# An antibody Fv against a Malus leucine-rich repeat protein

The target was the leucine-rich repeat-containing N-terminal plant-type domain-containing protein from Malus, possibly a single domain of it.

Target sequence: MSSNHFHGPIPSSFFMHAWNLTSFNVSNNAFSRYIPSSICLHSNPLIKVLDFSSNQFSGNIYHGFGRCSKLQIFHAGHNNLSGLFPEDIYNATKLEEVAVPLNSLYGGISHKIVNLTNLAILDLSFNQLSAVIPHGLGKLSRLKIVKLDFNILQGSLPQSLMNCTSLVELRLGQNNLE

Starting Fv, numbered sequentially along each chain: VH: QVQLQESGPGLVKPSETLSLTCTVSGGSISIRGIFWGWIRQPPGKGLEWIGSINYSGSTNYNPSLKSRVTISVDTSKNQFSLKMNSMTAADTAVYYCARINQKLNSDSGRQIIYFFDYWGQGTLVTVSS VL: QSALTQPPSVSGAPGQRVAISCTGSSANFKNYLAVHWYQQLPRTAPKLLIYGASKRASGVPDRFSGSQSGTSASLVITGLQPEDEADYFCQSIDRNLSAYVFGTGTKVTVL

Predicted structure:
Amino acid sequence: MSSNHFHGPIPSSFFMHAWNLTSFNVSNNAFSRYIPSSICLHSNPLIKVLDFSSNQFSGNIYHGFGRCSKLQIFHAGHNNLSGLFPEDIYNATKLEEVAVPLNSLYGGISHKIVNLTNLAILDLSFNQLSAVIPHGLGKLSRLKIVKLDFNILQGSLPQSLMNCTSLVELRLGQNNLE
Amino acid sequence: QVQLQESGPGLVKPSETLSLTCTVSGGSISIRGIFWGWIRQPPGKGLEWIGSINYSGSTNYNPSLKSRVTISVDTSKNQFSLKMNSMTAADTAVYYCARINQKLNSDSGRQIIYFFDYWGQGTLVTVSS
Amino acid sequence: QSALTQPPSVSGAPGQRVAISCTGSSANFKNYLAVHWYQQLPRTAPKLLIYGASKRASGVPDRFSGSQSGTSASLVITGLQPEDEADYFCQSIDRNLSAYVFGTGTKVTVL
């Protein structure tokens, strides 16, 4: 379903027959309404990859994605998403990539992000994120890419990020950092 | 009304450091959501963004220039400054300071847009021995 | 190659319509955000003309209009006047570079 001209909401009936899905990629379409956390609702979700990027999805990212215990990749950039990340997403501890740039997300980055011990890529650039960067973020030993540019983040750069030797790329420009 | 004025030397020797200051008048530099930028224009050519800073000291630099550029802010003097190391003849240009405003753009899904709404008059910097 | 390309020049007689394109050169057409336009009269600083793709800055006549779709944007001048003879630059943000990017510039000549 990626890179096509599909539009409208994703039919809820689709997930009734998709028990063995390991990857769901609908990127580069014109899908609208909420991103469906219902893909994670059955008793043994096998999903490793979710890619909703480059659509017209809107509203909040609702809870339920943390039930996808095998989830490695969550991409939802280039949409009209708003609100906060749901706290249950930090239960998906196999996450390696979280990329939700170019949306209208607000609030702070939760300190629970340190629970994502496999995280290599964090991209939340071009949102409305505020508050301080969690002090333990740089203790994530696999963290390679952090893009938080073009937000309204405050406070000082955490010492753990300054000491993070796994980092290849760090973008913090265009914020309210000290 | 906000006004910006560049000041600094018009002539810089090769390999030396350019130092420019932008003085903001008719308004405060310490405005939430506003960034202050440096842009240059070689004679007869286009515009190149150098970098930007806000009142809290948060910077963003053009990756092609980042290794030799430092931008700083002095809120007590209502000024921000540019230092550019290792100047060459290719750096000869008119240097502008400008204000970068931000707004929510309801026409594009309520994303923040950033644009240069007030510019200084520009100052020519020539790099010559 | 994340450049904003404009035609080097366009011309028209007084009263005519001219259009200036601003295009991305990348297959990744979503790299750029909303496009803004600046007018630069001879020997002067640039001045904001259009922001947010289509919104006129304060004091800009309604004969100036802007539009954008994909990686392409357009500035249109209707009822061309002699004082419109200037250089025109588009500008956006390249989100891959985290950088402000200006177009190559277009000289408008009034015949």

All structures and effects were computed, not measured, with each effect found by comparing predicted interfaces.

## The heavy-chain loops and CDR-L3

The first mutant combined heavy glutamine 111 to tyrosine, light asparagine 96 to glutamine and light serine 98 to glutamine. Heavy Gln111 had grazed target Leu102, the light Asn96 backbone had hydrogen-bonded to target Arg171, and light Ser98 had bonded to target Asp149 while resting against Arg171. Predicted affinity was far lower, and the parent sequence stayed. No reliable binding pose emerged, so the cause was unclear, although longer side chains may have crowded CDR-L3.

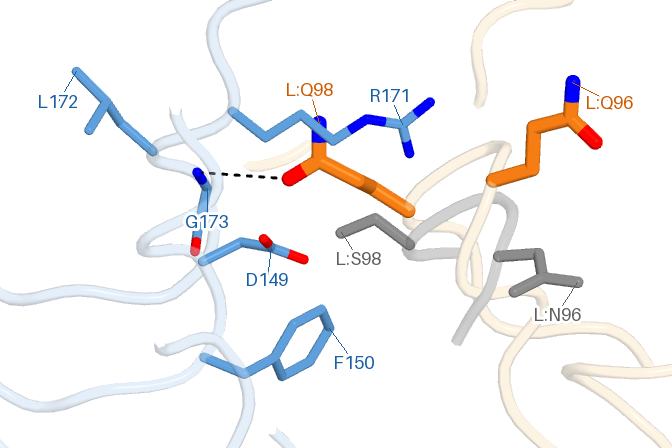
Light Ser98 and Asn96 to glutamine, with old side chains gray, new ones orange, and target residues including Asp149, Phe150 and Arg171 blue. Throughout, dashed lines are the polar contacts of just the one model drawn; the text follows the consensus of the predictions, so the two can differ.

Next came heavy phenylalanine 35 to tyrosine and heavy tyrosine 114 to phenylalanine, whose rings had lain against target Gln174 and Phe150, respectively. This mutant came out behind in the prediction. Both contacts survived, and heavy Tyr35 added a hydrogen bond to the target Asn175 backbone. Burying a hydroxyl costs bonds to water, which may have offset that gain, but the contacts did not explain the decline.

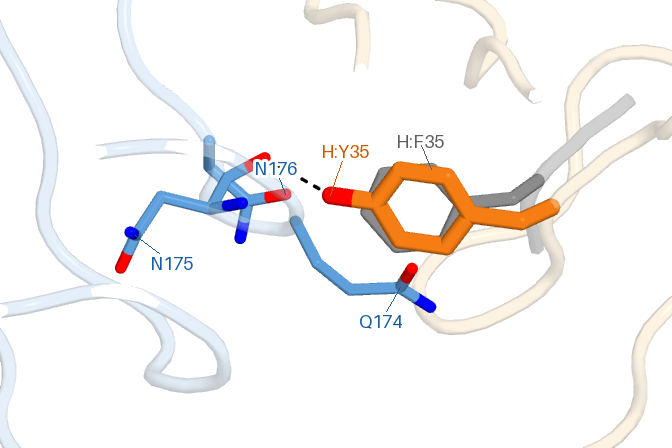
Heavy Phe35 to tyrosine beside target Gln174, Asn175 and Asn176.

In CDR-H2, heavy serine 56 to arginine was paired with heavy asparagine 60 to glutamate. The serine had hydrogen-bonded to the target Leu177 backbone, and the asparagine had touched target Gly173. The pair was expected to reduce affinity. Heavy Arg56 lay against target Asn176 and formed a salt bridge with Glu178, while heavy Glu60 met target Gln174. An exposed salt bridge perhaps made a poor substitute for a short bond to the backbone.

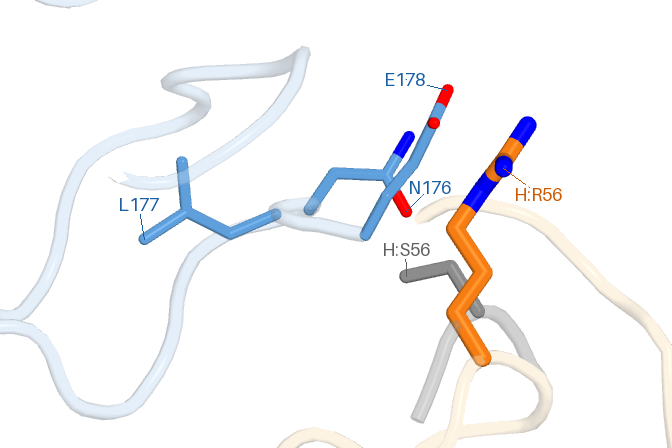
Heavy Ser56 to arginine near target Asn176, Leu177 and Glu178.

Heavy arginine 110 to tyrosine and light asparagine 96 to glutamate changed residues that had bonded through their backbones, to target Ser104 and Arg171 respectively. The mutations were predicted to be neutral and were not kept. The heavy Tyr110 backbone switched to target Gln128, light Glu96 retained its bond, and light Lys30 gained one to target Asn28. Backbone contacts can survive a change of side chain, which probably explained the tolerance here.

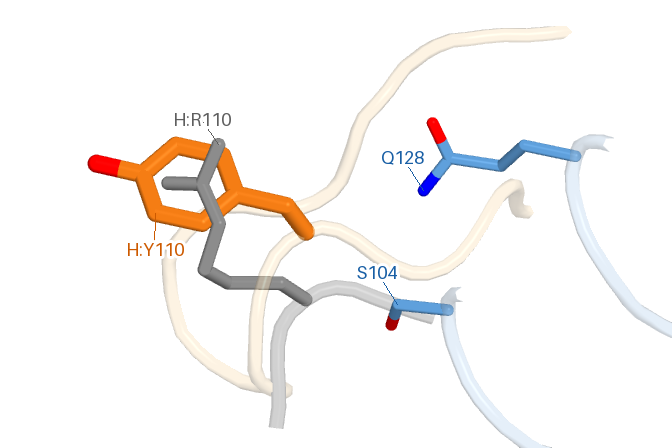
Heavy Arg110 to tyrosine with target Ser104 and Gln128.

## Around target Phe150 and Gln174

Light serine 98 to tryptophan was tested with light tyrosine 100 to leucine. The serine had sat at target Asp149 and Arg171, while the tyrosine had pressed against target Phe150 and Gln174 and hydrogen-bonded to the latter. The mutant was expected to be a much weaker binder, and could not be placed with confidence. Added bulk at the first site, or loss of the ring and hydroxyl at the second, could have been responsible.

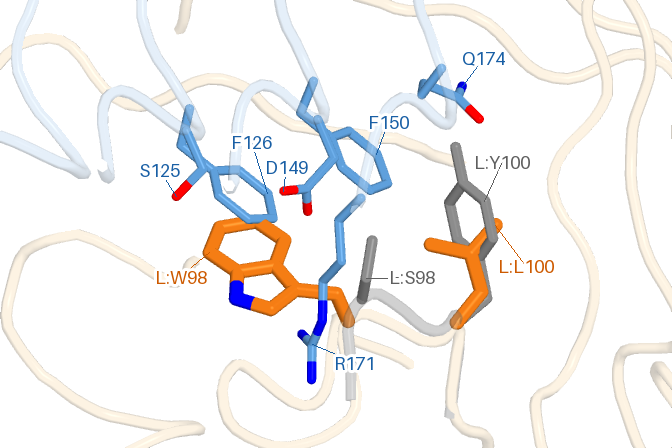
Light Ser98 to tryptophan and Tyr100 to leucine, overlaid on the parent pose near target Asp149, Phe150, Arg171 and Gln174.

Three heavy mutations followed: phenylalanine 35 to leucine, glycine 109 to aspartate and tyrosine 114 to glycine. The rings had contacted target Gln174 and Phe150, and the glycine had skimmed target Asn80 and Ser104. Predicted affinity was lower. Heavy Leu35 and Gly114 made no lasting contact, heavy Asp109 only brushed target His78, and the pose shifted. The two rings had probably helped to seat the antibody.

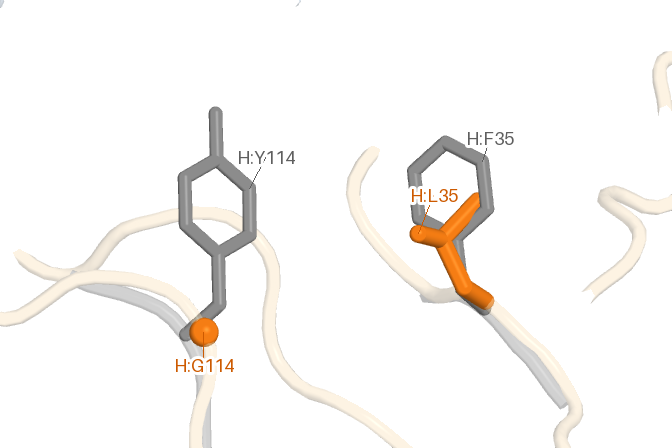
Heavy Phe35 to leucine and Tyr114 to glycine, with the old binder overlaid on the new pose and no target residue near enough to draw.

Another mutant joined heavy phenylalanine 35 to alanine, light serine 98 to valine and light tyrosine 100 to arginine. Both aromatic residues had contacted target Gln174, and the serine had bonded to target Asp149. It fell far behind in the prediction. No dependable pose was found, plausibly because Gln174 lost both rings at once.

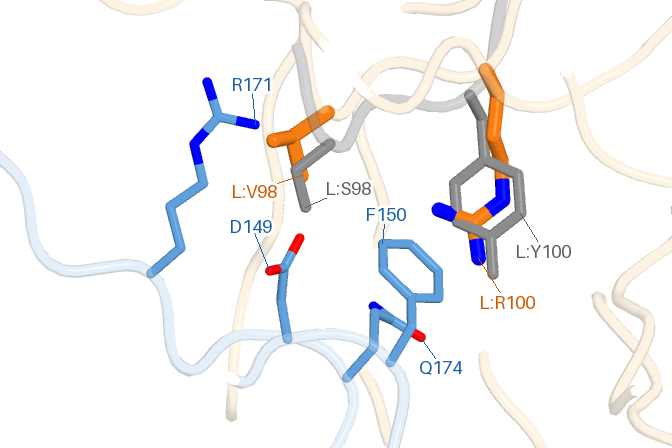
Light Ser98 to valine and Tyr100 to arginine near target Asp149, Phe150, Arg171 and Gln174.

Heavy tyrosine 114 to serine, light lysine 30 to asparagine and light serine 98 to tyrosine were made together. The old residues had, in turn, rested on target Phe150, grazed target Asn28, His78 and Leu102, and bonded to target Asp149. The combination was predicted to be deleterious. Light Asn30 bonded to target His78, and light Tyr98 spread over target Phe126, Lys147, Asp149 and Arg171. However, heavy Ser114 scarcely reached Phe150, and light Asn96 lost its bond to Arg171. These losses apparently outweighed the new contacts.

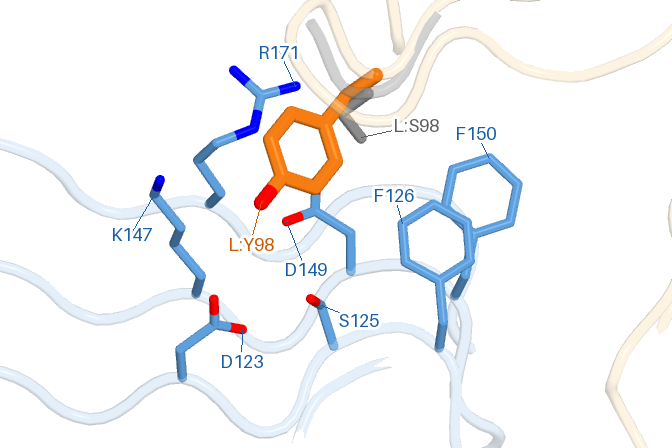
Light Ser98 to tyrosine among target Phe126, Lys147, Asp149 and Arg171.

## The surface from target His78 to Phe150

Heavy glutamine 111 to tyrosine was then paired with light serine 98 to glycine. The glutamine had only brushed target Leu102, whereas the serine had engaged target Asp149 and Arg171. This mutant was expected to enhance affinity and became the parent sequence.

Heavy Tyr111 lay against target His78 and Leu102, and the nearby CDR-H3 backbone gained hydrogen bonds to target His78, Asn79 and Asn80. Light Gly98 gave up the Asp149 bond. The new ring probably covered nonpolar surface while glycine left CDR-L3 room to settle, though neither mutation was tested alone. The same tyrosine had been in the first mutant, suggesting that its partners had caused that loss.

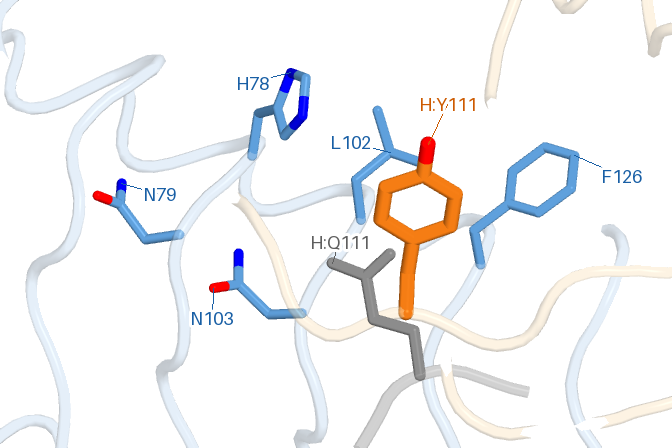
Heavy Gln111 to tyrosine beside target His78, Leu102 and Phe126.

On this parent, heavy tyrosine 114 to serine accompanied light leucine 33 to tryptophan. The tyrosine now spanned target Phe126, Phe150 and Gln174, and the leucine lay on target Leu102 and Phe126. A large drop in affinity was predicted. Heavy Ser114 made only glancing contacts, and light Trp33 met target His78 instead of its former partners. Both mutations seemed to uncover the hydrophobic patch around Phe126.

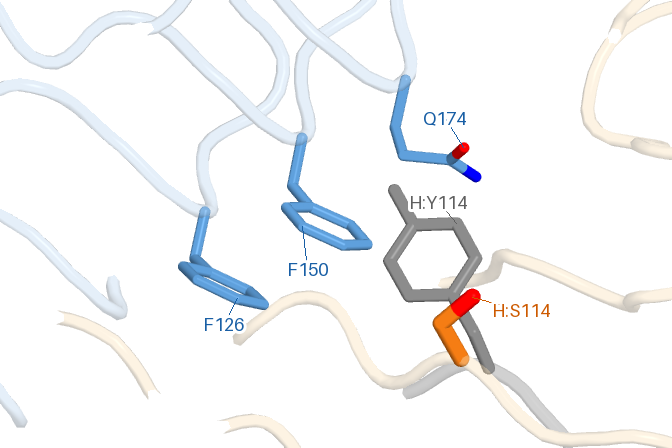
Heavy Tyr114 to serine opposite target Phe126, Phe150 and Gln174.

Light isoleucine 93 to methionine and light tyrosine 100 to phenylalanine were chemically conservative. The isoleucine had touched target Phe126 and Phe150, and the tyrosine had touched Phe150 and bonded to target Gln174. Predicted affinity was much lower. The nonpolar contacts persisted, but the tyrosine's hydrogen bond vanished, the pose moved, and CDR-H2 lost bonds to target Asn175 and Asn176. The hydroxyl may have fixed the antibody's orientation, although the more flexible methionine could also have contributed.

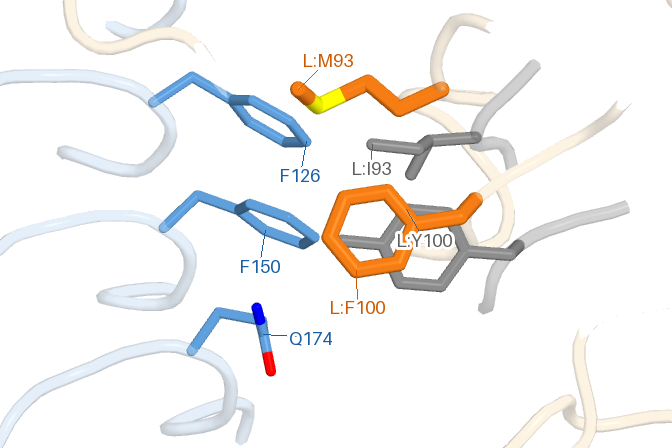
Light Ile93 to methionine and Tyr100 to phenylalanine with target Phe126, Phe150 and Gln174.

Heavy serine 58 to arginine was combined with heavy arginine 110 to tyrosine. The serine had bonded to the target Asn175 backbone, and the arginine's backbone to target Asn79, Asn80 and Ser104. The mutant was expected to bind far more weakly. Heavy Arg58 reached to target Leu177 and Glu178, heavy Tyr110 kept only the Ser104 bond, and heavy Tyr111 left target His78. Since Tyr110 had appeared in a neutral mutant earlier, either Arg58 was the likelier cause or the new parent's CDR-H3 was less tolerant.

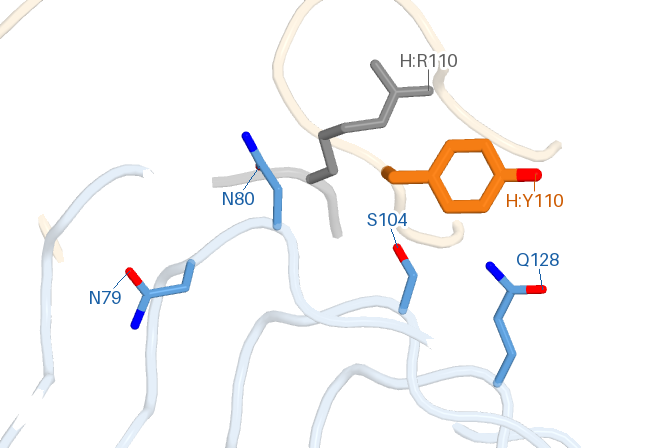
Heavy Arg110 to tyrosine near target Asn79, Asn80, Ser104 and Gln128.

The next mutant carried heavy serine 108 to isoleucine, heavy tyrosine 114 to tryptophan and light arginine 95 to methionine. The serine's backbone had bonded to target His78, and the tyrosine had covered target Phe126, Phe150 and Gln174. The arginine had lain along target Pro101, Leu102 and Phe126, with a salt bridge to Asp123 and a hydrogen bond to Ser125. The mutant came out ahead in the prediction and became the parent sequence.

Light Met95 nestled against target His78, Leu102 and Phe126, and its backbone bonded to Arg171. Heavy Trp114 rested on target Phe150, while heavy Ile108 had no stable contact. An uncharged chain may have suited this largely nonpolar patch better despite losing the salt bridge, but the credit could not be divided among the mutations.

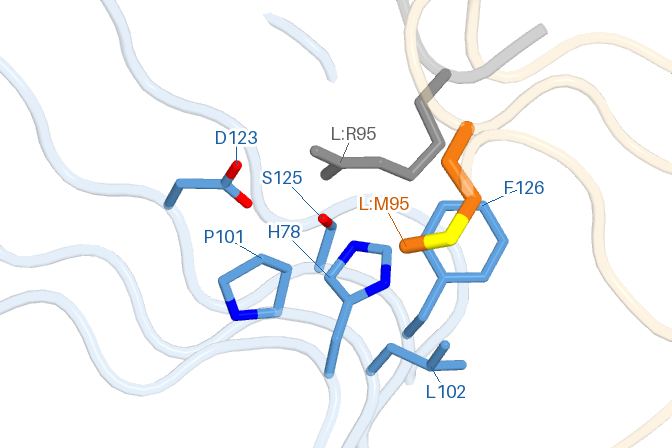
Light Arg95 to methionine among target His78, Leu102, Asp123 and Phe126.

## The CDR3 loops and CDR-H1

Heavy arginine 110 to asparagine was tried with light glycine 98 to tyrosine. The arginine's backbone had bonded to target Ser104, and the glycine had lightly touched target Asp149, Phe150 and Arg171. The pair was predicted to be strongly deleterious. Heavy Asn110 kept its bond and added one to target Gln128, and light Tyr98 contacted target Phe126, Asp149, Phe150 and Arg171. Yet CDR-H2 lost bonds to target Asn175 and Asn176, as though the ring had wedged that part of the interface open.

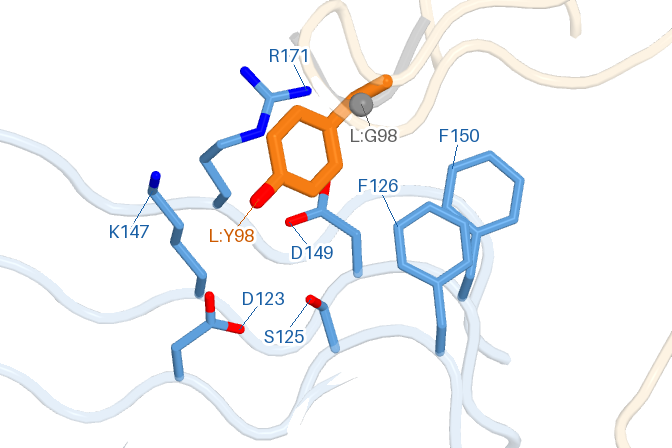
Light Gly98 to tyrosine against target Phe126, Asp149, Phe150 and Arg171.

Heavy tryptophan 114 to methionine and light asparagine 96 to glutamine altered the residues at target Phe150 and Arg171, respectively. They were expected to reduce affinity greatly. Heavy Met114 still touched Phe150 and also reached target Gln174, and light Gln96 kept the backbone bond. The contacts offered little explanation, though a flexible chain may have supported Phe150 less well than a broad ring.

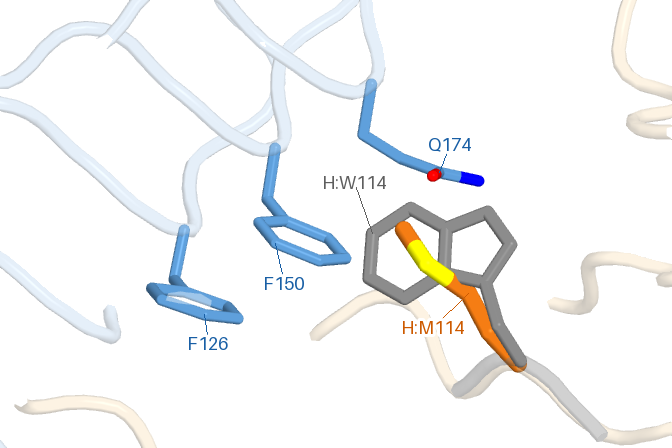
Heavy Trp114 to methionine near target Phe126, Phe150 and Gln174.

Heavy phenylalanine 35 to glutamine went with light tyrosine 100 to isoleucine. Both rings had lain against target Gln174, with the tyrosine also bonding to it and touching target Phe150. This mutant came out far behind in the prediction. Heavy Gln35 still met Gln174, but light Ile100 lost regular contact with the target, probably because it was too short and had no hydroxyl.

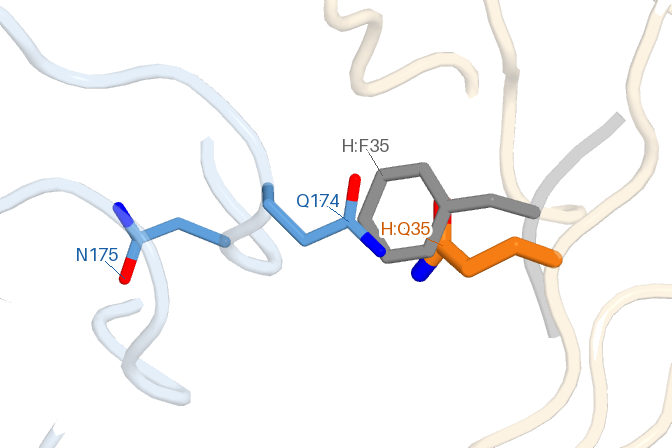
Heavy Phe35 to glutamine beside target Gln174 and Asn175.

A further mutant combined heavy arginine 32 to threonine, heavy phenylalanine 35 to lysine and heavy tryptophan 114 to glycine. The arginine had made no consistent contact, while the rings had rested on target Gln174 and Phe150. Predicted affinity fell sharply. No trustworthy pose remained, most likely because both aromatic supports had gone.

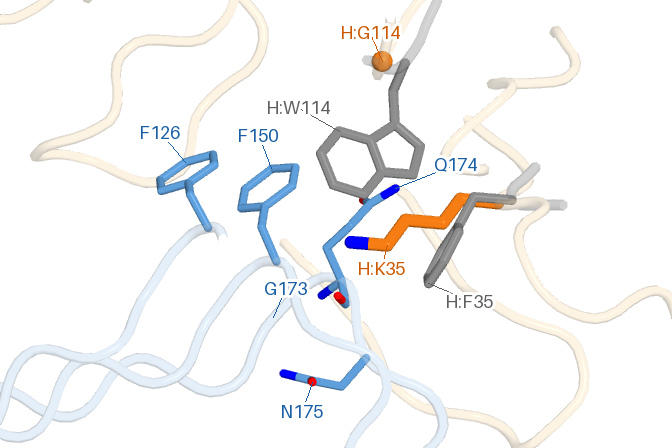
Heavy Phe35 to lysine and Trp114 to glycine, overlaid on the parent pose near target Phe126, Phe150 and Gln174.

## The interface as a whole

The best design carried heavy Ile108, Tyr111 and Trp114 with light Met95 and Gly98. It was expected to be a much stronger binder than the starting Fv, although its interface was modelled with only moderate confidence.

Best sequence: VH: QVQLQESGPGLVKPSETLSLTCTVSGGSISIRGIFWGWIRQPPGKGLEWIGSINYSGSTNYNPSLKSRVTISVDTSKNQFSLKMNSMTAADTAVYYCARINQKLNSDIGRYIIWFFDYWGQGTLVTVSS VL: QSALTQPPSVSGAPGQRVAISCTGSSANFKNYLAVHWYQQLPRTAPKLLIYGASKRASGVPDRFSGSQSGTSASLVITGLQPEDEADYFCQSIDMNLGAYVFGTGTKVTVL

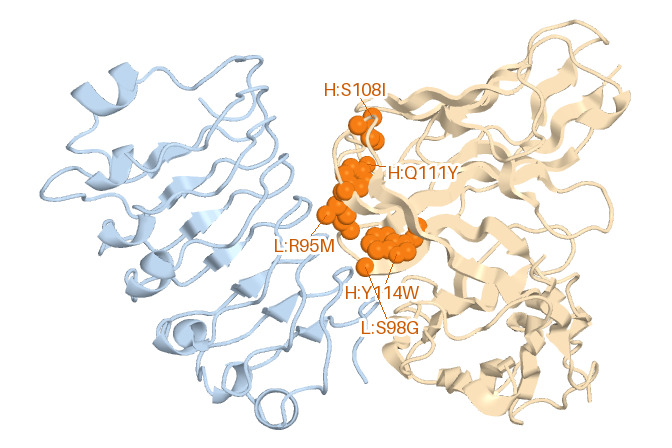
The whole final complex, with the target pale blue, the binder pale orange and side chains that differ from the start as orange spheres.

The predictions favored nonpolar cover for target Leu102, Phe126 and Phe150, supplied by light Leu33, Ile93 and Met95 and by heavy Tyr111 and Trp114. Around target Gln174 they favored heavy Phe35 and light Tyr100, the latter offering both a ring and a hydrogen bond. Short polar residues, heavy Asn54 and Ser58, suited target Asn175 and Asn176. Opposite target Asp149 and Arg171, light position 98 did best as glycine, with the neighboring backbone bonding to Arg171.

Mutations to avoid, going by these predictions, included anything larger than serine at light 98, replacement of heavy Phe35 or light Tyr100, a nonaromatic residue at heavy 114, and long charged side chains in CDR-H2. Because every mutant combined mutations, these preferences were inferred from patterns and not established one position at a time.